The binder covers a helical face of its target and the loops beside it, a surface where small and nonpolar side chains lie among several arginines. The target is a DUF1508 domain-containing protein from Streptomycetaceae, possibly just one domain of it, and the binder is a helical minibinder of 85 residues.

Target sequence: MTGADIGEPNGTNGADNRNGRQGQAVGGGGRAGGGGTALGTRCQVAGDENGWYSWRLTASNGRVIALGAIAYPDDKACRAAFEGLCGQRARLSGGVQHTAESNGWIWRLRDADGRVQAESARAYERHSTCQAAYDRFRMLLVGLSEAEAVPWGDAN

Starting binder: MSREELKEALEILEMVIEDIEAAGNSQRLLRAIVDFYEKHLKNLGFSEEWERMYRAVEEGEGAYKELLRIAKDLYRRSREELEAQ

A model of the two together, with the target as the first chain:
């Protein structure tokens, strides 16, 4: 029995402002990218040993920014879930919480039903650093939702 | 700053530098980055440096190089201070 939650938060295209405005590239050569404020991030989807798929968001230098909290039965379902997350970000809620396991702070992002959809890739020693990391992830989601296509990473 | 505050500064500045480098010369992205990090940099005691970043973006030309210079200098100073303790 899969532990995957294939919830699809309601999408909204009503996002008005990204965290910052997309640049207007005038006169420059075409610039392919994963969207303006997505800042060179890529979403990587990978299967585990049991055939379950999850996503991770990585910075251009490969550092992991966020982990998908739900395992999906196949690659397509996982990709659709990430797209849904970006499209419905306004209905998501989250924040920083303490975790005794690492004696530190993690962030989590939840859908309207309270299901964790995404979480920090690590624990942080200070609440403020974790808050910054969470806020950054939310900014990146804005940019990803405004991109023409999700910037999928190649297989590891 | 305490050791723990310096470690926090280094972690946040890594994100700042990473984002500036990803934005390149895009004025809109650089402005978004400066606006985003205002509270975080001010909480670390870097208000003067943030104000300089803000002005560089408003001036436009050379903003990328100036933002990167300021952020890397903050990183270097913070690391040197941590190592001196």
């Amino acid at each position: 029995m899969t532990g995957a939650d294939i919830g699809e938060p309601n999408g909204t295209n009503g996002a008005d402002n990204r965290n910052g405005r997309q640049g207007q590239a005038v006169g420059g050569g075409g610039r392919a990218g994963g969207g303006g404020t997505a800042l060179g991030t890529r979403c990587q989807v990978a299967g585990d040993e049991n055939g379950w798929y999850s996503w991770r968001l990585t910075a251009s230098n490969g550092r992991v920014i966020a982990l998908g909290a739900i395992a999906y039965p196949d690659d397509k379902a996982c990709r659709a879930a990430f797209e849904g997350l970006c499209g419905q970000r306004a209905r998501l809620s989250g924040g920083v919480q303490h975790t005794a396991e690492s004696n530190g702070w993690i962030w989590r992002l939840r859908d309207a039903d309270g299901r964790v959809q995404a979480e920090s890739a690590r624990a942080y020693e200070r609440h403020s650093t974790c808050q910054a990391a969470y806020d950054r992830f939310r900014m990146l989601l804005v940019g990803l939702s405004e991109a023409e296509a999700v910037p999928w990473g190649d297989a590891n | 700053m305490s050791r723990e505050e310096l470690k926090e500064a280094l972690e946040i500045l890594e994100m700042v530098i990473e984002d500036i480098e990803a934005a390149g010369n895009s004025q809109r992205l650089l402005r978004a980055i400066v606006d985003f990090y205002e509270k975080h940099l001010k909480n670390l005691g870097f208000s003067e440096e943030w104000e300089r970043m803000y002005r560089a973006v408003e001036e436009g030309e050379g903003a990328y190089k100036e933002l990167l210079r300021i952020a890397k200098d903050l990183y270097r100073r913070s690391r040197e201070e941590l190592e001196a303790q």

Every structure and binding effect here, however believable, is computed rather than measured. Each design makes substitutions in the parent, the best binder up to that point.

## Design 1: E4D and E18M

On binder helix 1, E4 lies near the like-charged target E125, while E18 hydrogen-bonds to target N61 and forms salt bridges with R63 and R136. What happens when E4D shortens one glutamate and E18M makes the other nonpolar?

Result: Predicted binding is far weaker, and the binder cannot be placed reliably. Losing the charge between two arginines is a likely cause, although E4D may contribute.

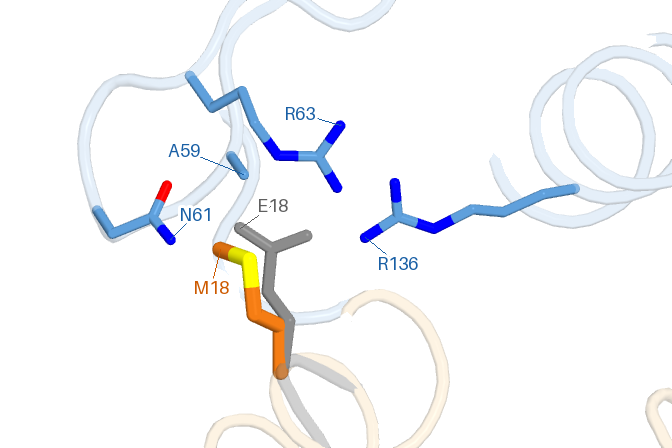
E18M near target N61, R63 and R136, with the old side chain gray, the new one orange and target residues blue. Each close-up shows one of several predicted models, with close polar atoms joined by dashes; some don't hold up in repeat predictions, and the text doesn't count them.

## Design 2: E11K and Y37M

Binder E11, on helix 1, pairs with target R122 and rests against T129. Binder Y37, on helix 2, only grazes target R136. How does the charge reversal E11K fare alongside Y37M?

Result: This is a far better predicted binder, and it becomes the parent. K11 keeps the T129 contact without the salt bridge, and M37 has no lasting partner. The binder shifts, bringing its E8 against target S128 and into a hydrogen bond with the T129 backbone. That repositioning may explain the gain, but neither substitution can be credited alone.

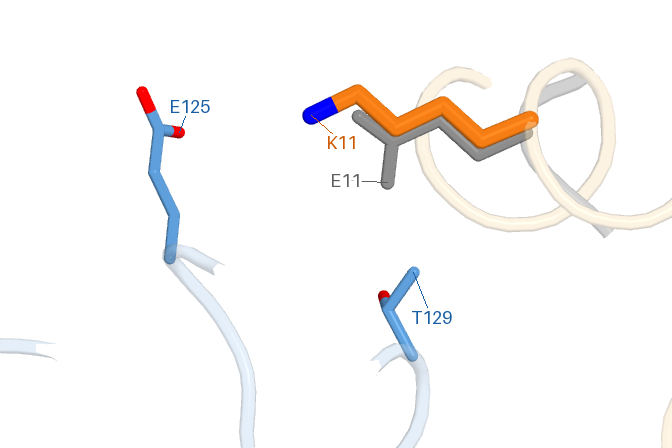
E11K near target E125 and T129, with the old binder overlaid on the new pose.

## Design 3: H40F and Y75H

Binder H40, on helix 2, lies against target Q131, A132 and D135 and hydrogen-bonds to the aspartate. Binder Y75, on helix 4, brushes target G14. What comes of exchanging both rings through H40F and Y75H?

Result: The pair is predicted to destabilize the complex greatly. F40 touches the same neighbors without the hydrogen bond, and H75 makes no steady contact. Target D135 probably prefers a polar partner, though the two effects are not separated.

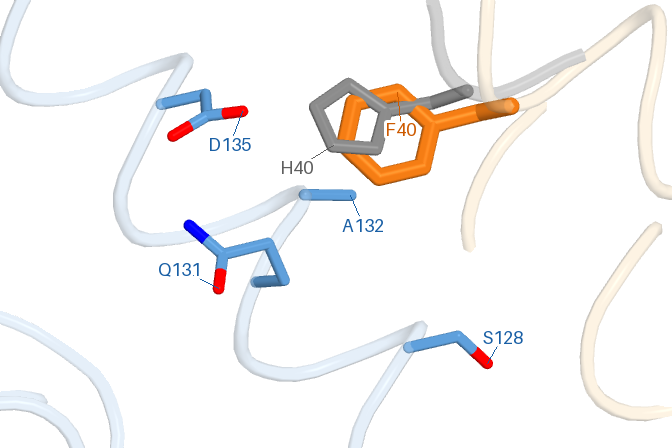
H40F beside target Q131, A132 and D135.

## Design 4: E18M and A23R

Binder E18 still engages target N61, R63 and R136, whereas binder A23, farther along helix 1, has no regular contact. How does E18M behave when paired with A23R?

Result: The design is a much poorer predicted binder, with no dependable placement on the target. Two large setbacks now share E18M, which suggests that the carboxylate matters, although neither isolates it.

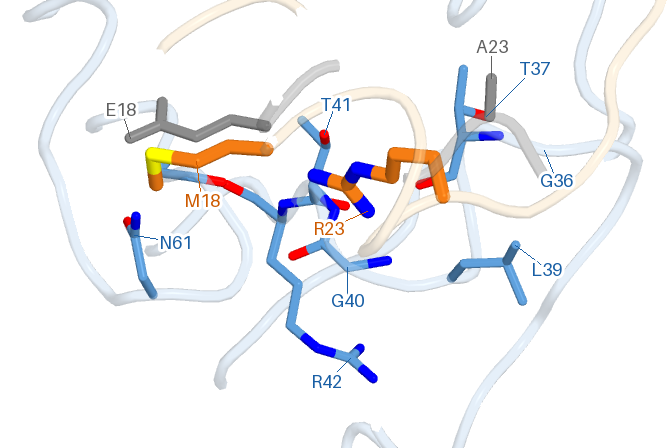
E18M and A23R overlaid on the parent's pose, near target T37, L39, R42 and N61.

## Design 5: A32E

The small binder residue A32, on helix 2, sits against target M139. What does the longer, charged side chain of A32E do here?

Result: Predicted binding is much weaker. E32 still meets M139, but the binder moves, and its E8 loses the packing against target S128 and the bond to the T129 backbone. A carboxylate is costly to strip of water, so both charge and bulk may be unwelcome beside methionine.

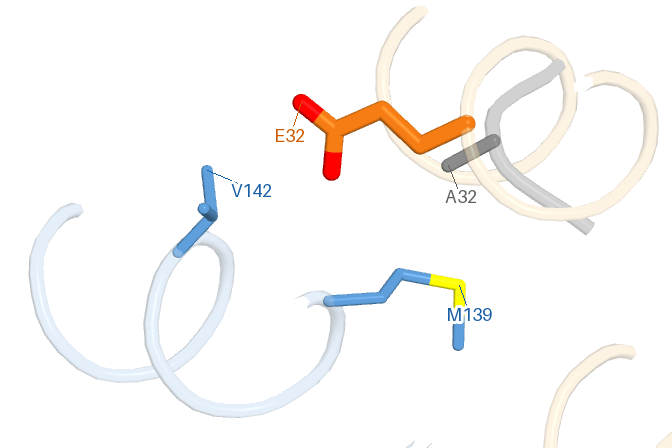
A32E beside target M139 and V142.

## Design 6: D19L and K72R

Binder D19, on helix 1, touches target M139 and forms a salt bridge with R136. Binder K72, on helix 4, has no steady target contact. How does trading charge for a hydrocarbon in D19L turn out, together with K72R?

Result: This is a poorer predicted binder. L19 reaches target L140 as well as R136 and M139, but the salt bridge is gone, and binder E18 loses its hydrogen bond to target N61. Since R72 stays unengaged, the likeliest reading is that extra packing does not repay the lost polar interactions.

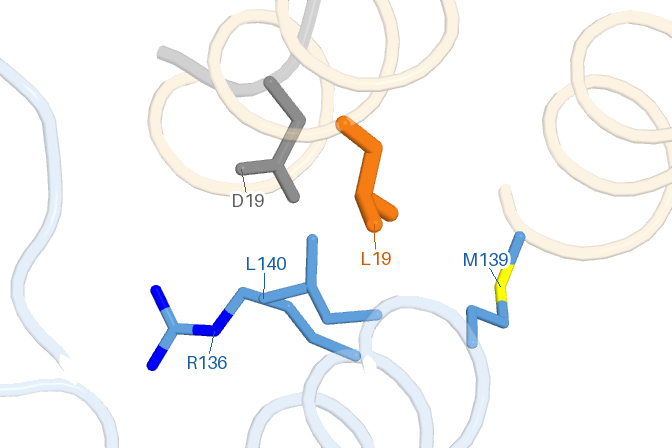
D19L among target R136, M139 and L140.

## Design 7: L68K

Binder L68 sits on helix 4 with no persistent target partner. Does adding a positive charge through L68K matter?

Result: Predicted binding is essentially unchanged, and the parent stays. The pose shifts, but K68 also finds no partner, which probably explains the tolerance.

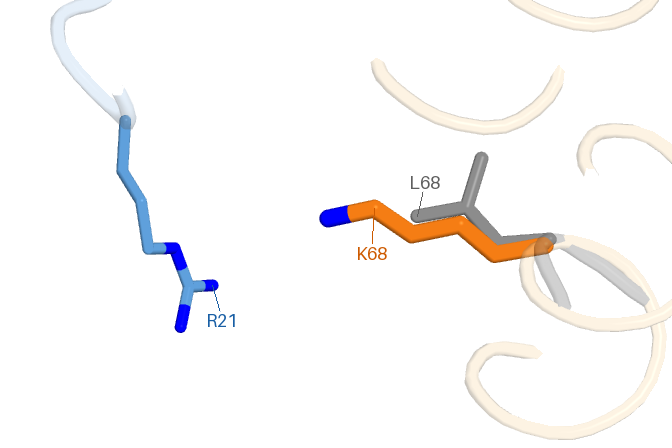
L68K and target R21, with the old binder overlaid on the new pose.

## Design 8: F36L and R79K

The ring of binder F36, on helix 2, covers target A132, D135 and R136. Binder R79, on helix 4, just reaches target N13. What follows from F36L and R79K, which both preserve chemical character?

Result: Together they are predicted to destabilize the complex severely. L36 touches target D135, R136 and M139 but leaves A132, and K79 has no stable contact. In the shifted pose, binder E8 loses its bond to the target T129 backbone. These changes do not clearly account for so large a loss.

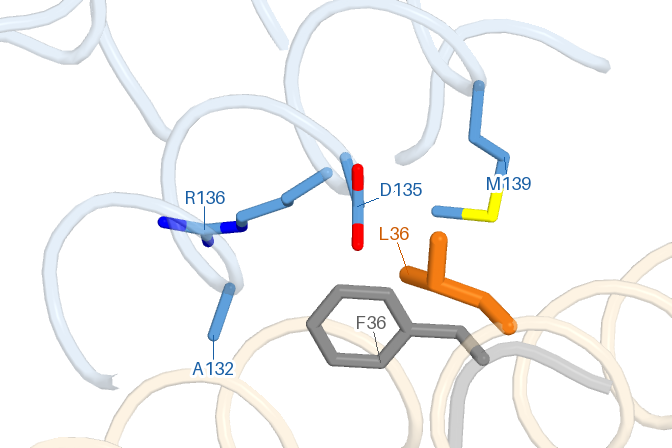
F36L against target A132, D135, R136 and M139.

## Design 9: I12L and L68Y

Binder I12, on helix 1, nestles against target A132, while binder L68 remains outside the interface. What is the effect of moving a methyl branch with I12L and adding a ring with L68Y?

Result: Predicted binding is weaker. L12 only skims A132, and Y68 makes no lasting contact. Binder E8 loses its hydrogen bonds to target S128 and the T129 backbone, although binder S26 gains one to target E146. Isoleucine may simply fit this spot better, but L68Y cannot be excluded.

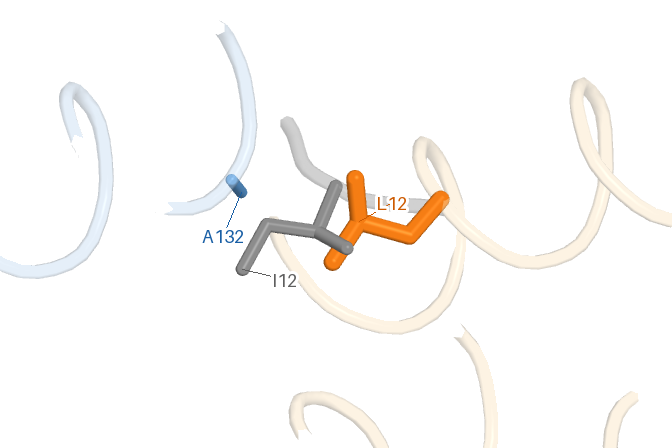
I12L beside target A132.

## Design 10: A23R and F36D

Binder A23 has no steady partner, and binder F36 lies across target A132, D135 and R136. How does the complex respond to two new charges, A23R and F36D?

Result: The design is a far poorer predicted binder, and its position is too uncertain to read contacts from. An aspartate near target D135 could be repelled, and A23R could add its own penalty.

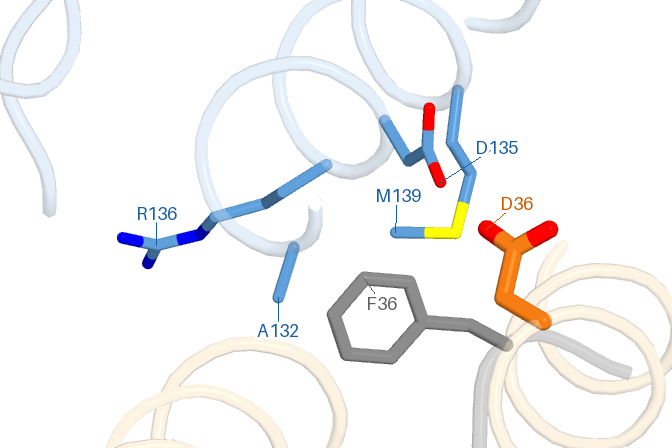
F36D overlaid on the parent's pose, near target A132, D135, R136 and M139.

## Design 11: F36T

The parent is still design 2, with its F36 against target A132, D135 and R136. What does the small, branched, polar side chain of F36T do on its own?

Result: F36T is predicted to stabilize the complex and is carried forward. T36 contacts target D135 and M139, and the binder resettles with its A22 and L29 against target L39. Leucine at position 36 brings those L39 contacts too, so they cannot be the whole explanation. Threonine may suit this partly polar spot by being compact and uncharged.

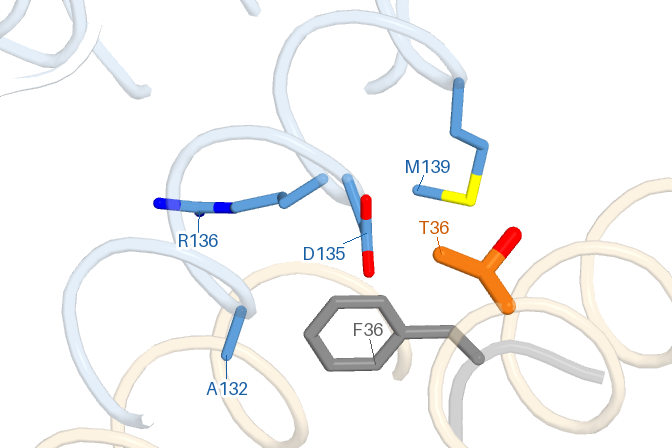
F36T beside target A132, D135, R136 and M139.

## Design 12: E8N and K11S

On helix 1, binder E8 forms a salt bridge with target R126 and hydrogen-bonds to S128 and T129. Binder K11 leans on that same threonine. What happens when E8N and K11S remove both charges?

Result: Predicted binding is about the same, so design 11 remains the parent. N8 loses the salt bridge but still touches R126 and hydrogen-bonds to S128 and T129, while S11 hardly reaches the target. Hydrogen bonding may be enough at position 8, or the two substitutions may offset each other.

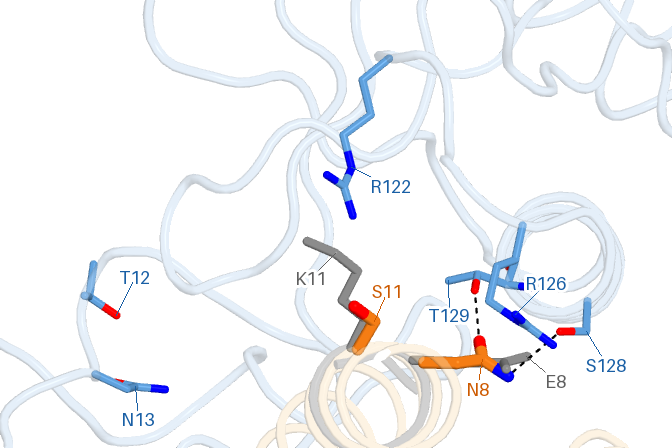
E8N and K11S near target R122, R126, S128 and T129.

## Design 13: E4R and E14K

Binder E4 lies close to the negative target E125, and binder E14, also on helix 1, lightly touches target R63. Where does reversing both charges with E4R and E14K lead?

Result: Predicted binding is far weaker, with no trustworthy pose. Any relief near E125 is plausibly outweighed by making helix 1 more positive opposite an arginine-rich surface.

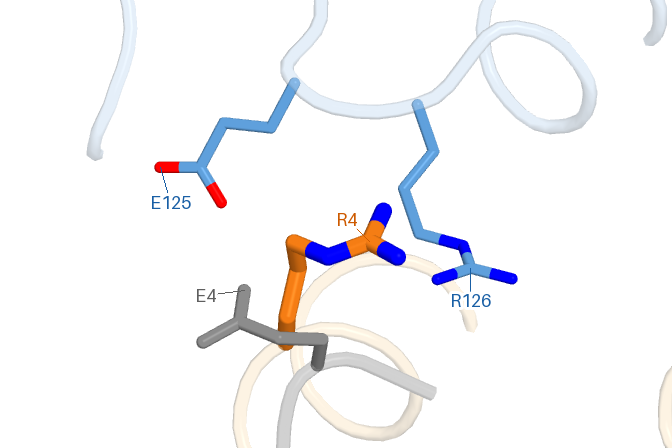
E4R overlaid on the parent's pose, near target E125 and R126.

## Design 14: E14I

Binder E14 has only that glancing contact with target R63. What does the nonpolar E14I do alone?

Result: It gives a poorer predicted binder. I14 grazes R63 just as glutamate does, so the contacts offer no explanation. Longer-range attraction to the arginine, or glutamate's greater preference for helices, might be responsible.

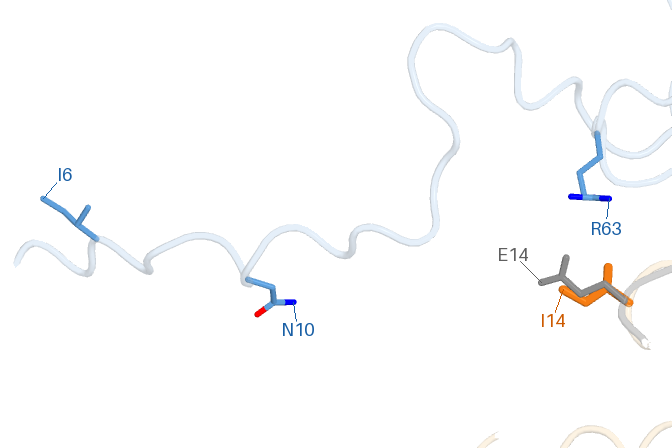
E14I near target I6, N10 and R63.

## Design 15: K11E and M37F

Binder K11 rests on target T129, and binder M37 now faintly touches target A132. How does returning to glutamate with K11E work out beside the aromatic M37F?

Result: Predicted binding is stronger, and this design becomes the parent. E11 regains the salt bridge with target R122 while keeping T129, and F37 lies against target R136. Both contacts could help, since aromatic rings pair well with arginine. Yet design 2 improves with the opposite change at position 11, so the salt bridge alone is a doubtful explanation.

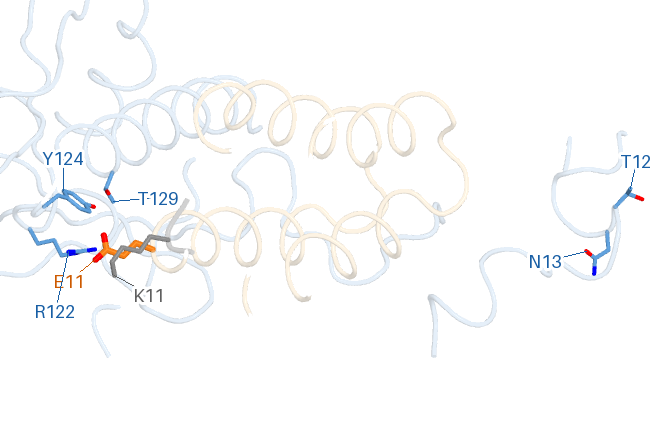
K11E near target R122, Y124 and T129.

## Design 16: H40R

Binder H40 touches target Q131 and A132 and hydrogen-bonds to D135. What does H40R, placing a long positive side chain near that aspartate, bring about?

Result: H40R is predicted to destabilize the complex. R40 keeps only the A132 contact and forms no salt bridge with D135. As the binder shifts, its E4 gains a salt bridge with target R126, but its E11 loses the one with R122. Arginine is probably too long to reproduce histidine's fit.

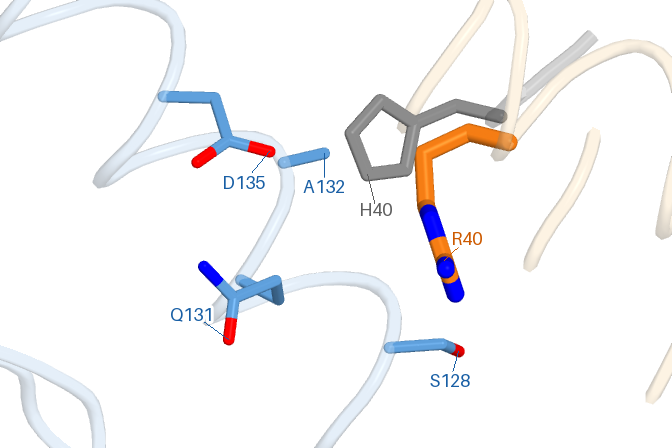
H40R beside target Q131, A132 and D135.

## What the target asks of a binder

The best overall is design 15, a far better predicted binder than the start, from which it differs only by F36T and Y37F.

Final binder: MSREELKEALEILEMVIEDIEAAGNSQRLLRAIVDTFEKHLKNLGFSEEWERMYRAVEEGEGAYKELLRIAKDLYRRSREELEAQ

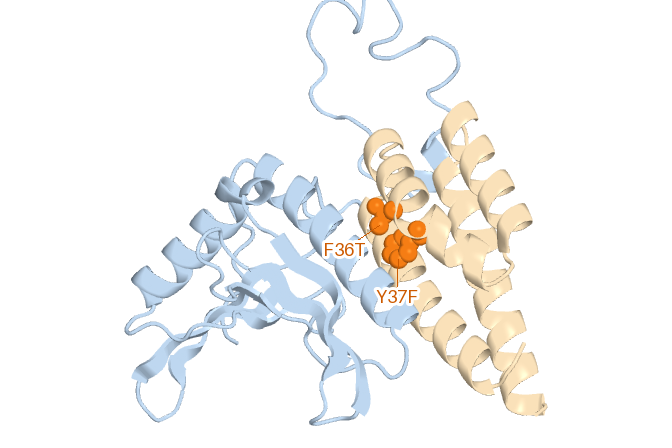
The final complex, with the target pale blue, the binder pale orange and the side chains that differ from the start as orange spheres.

The predictions favor an acidic helix 1 facing the target's arginines. Binder E18 engages target N61, R63 and R136, binder D19 also pairs with R136, and binder E14 is preferred to isoleucine despite little contact. Binder E8 and E11 pair with target R126 and R122, but their charges appear more negotiable. Between these polar anchors, binder I12 and M15 supply nonpolar packing over target A132 and A133.

On helix 2, the predictions favor a small A32 against target M139, a compact, neutral T36 beside target D135, and H40 hydrogen-bonded to that aspartate. An aromatic F37 against target R136 is favored in combination with binder E11. Helix 4 offers little direct contact.

The changes to avoid, with less certainty where substitutions come in pairs, are nonpolar replacements for the binder's acids at 14, 18 and 19, positive charges at 4 and 14 together, leucine at 12, glutamate at 32, leucine or aspartate at 36, and phenylalanine or arginine at 40.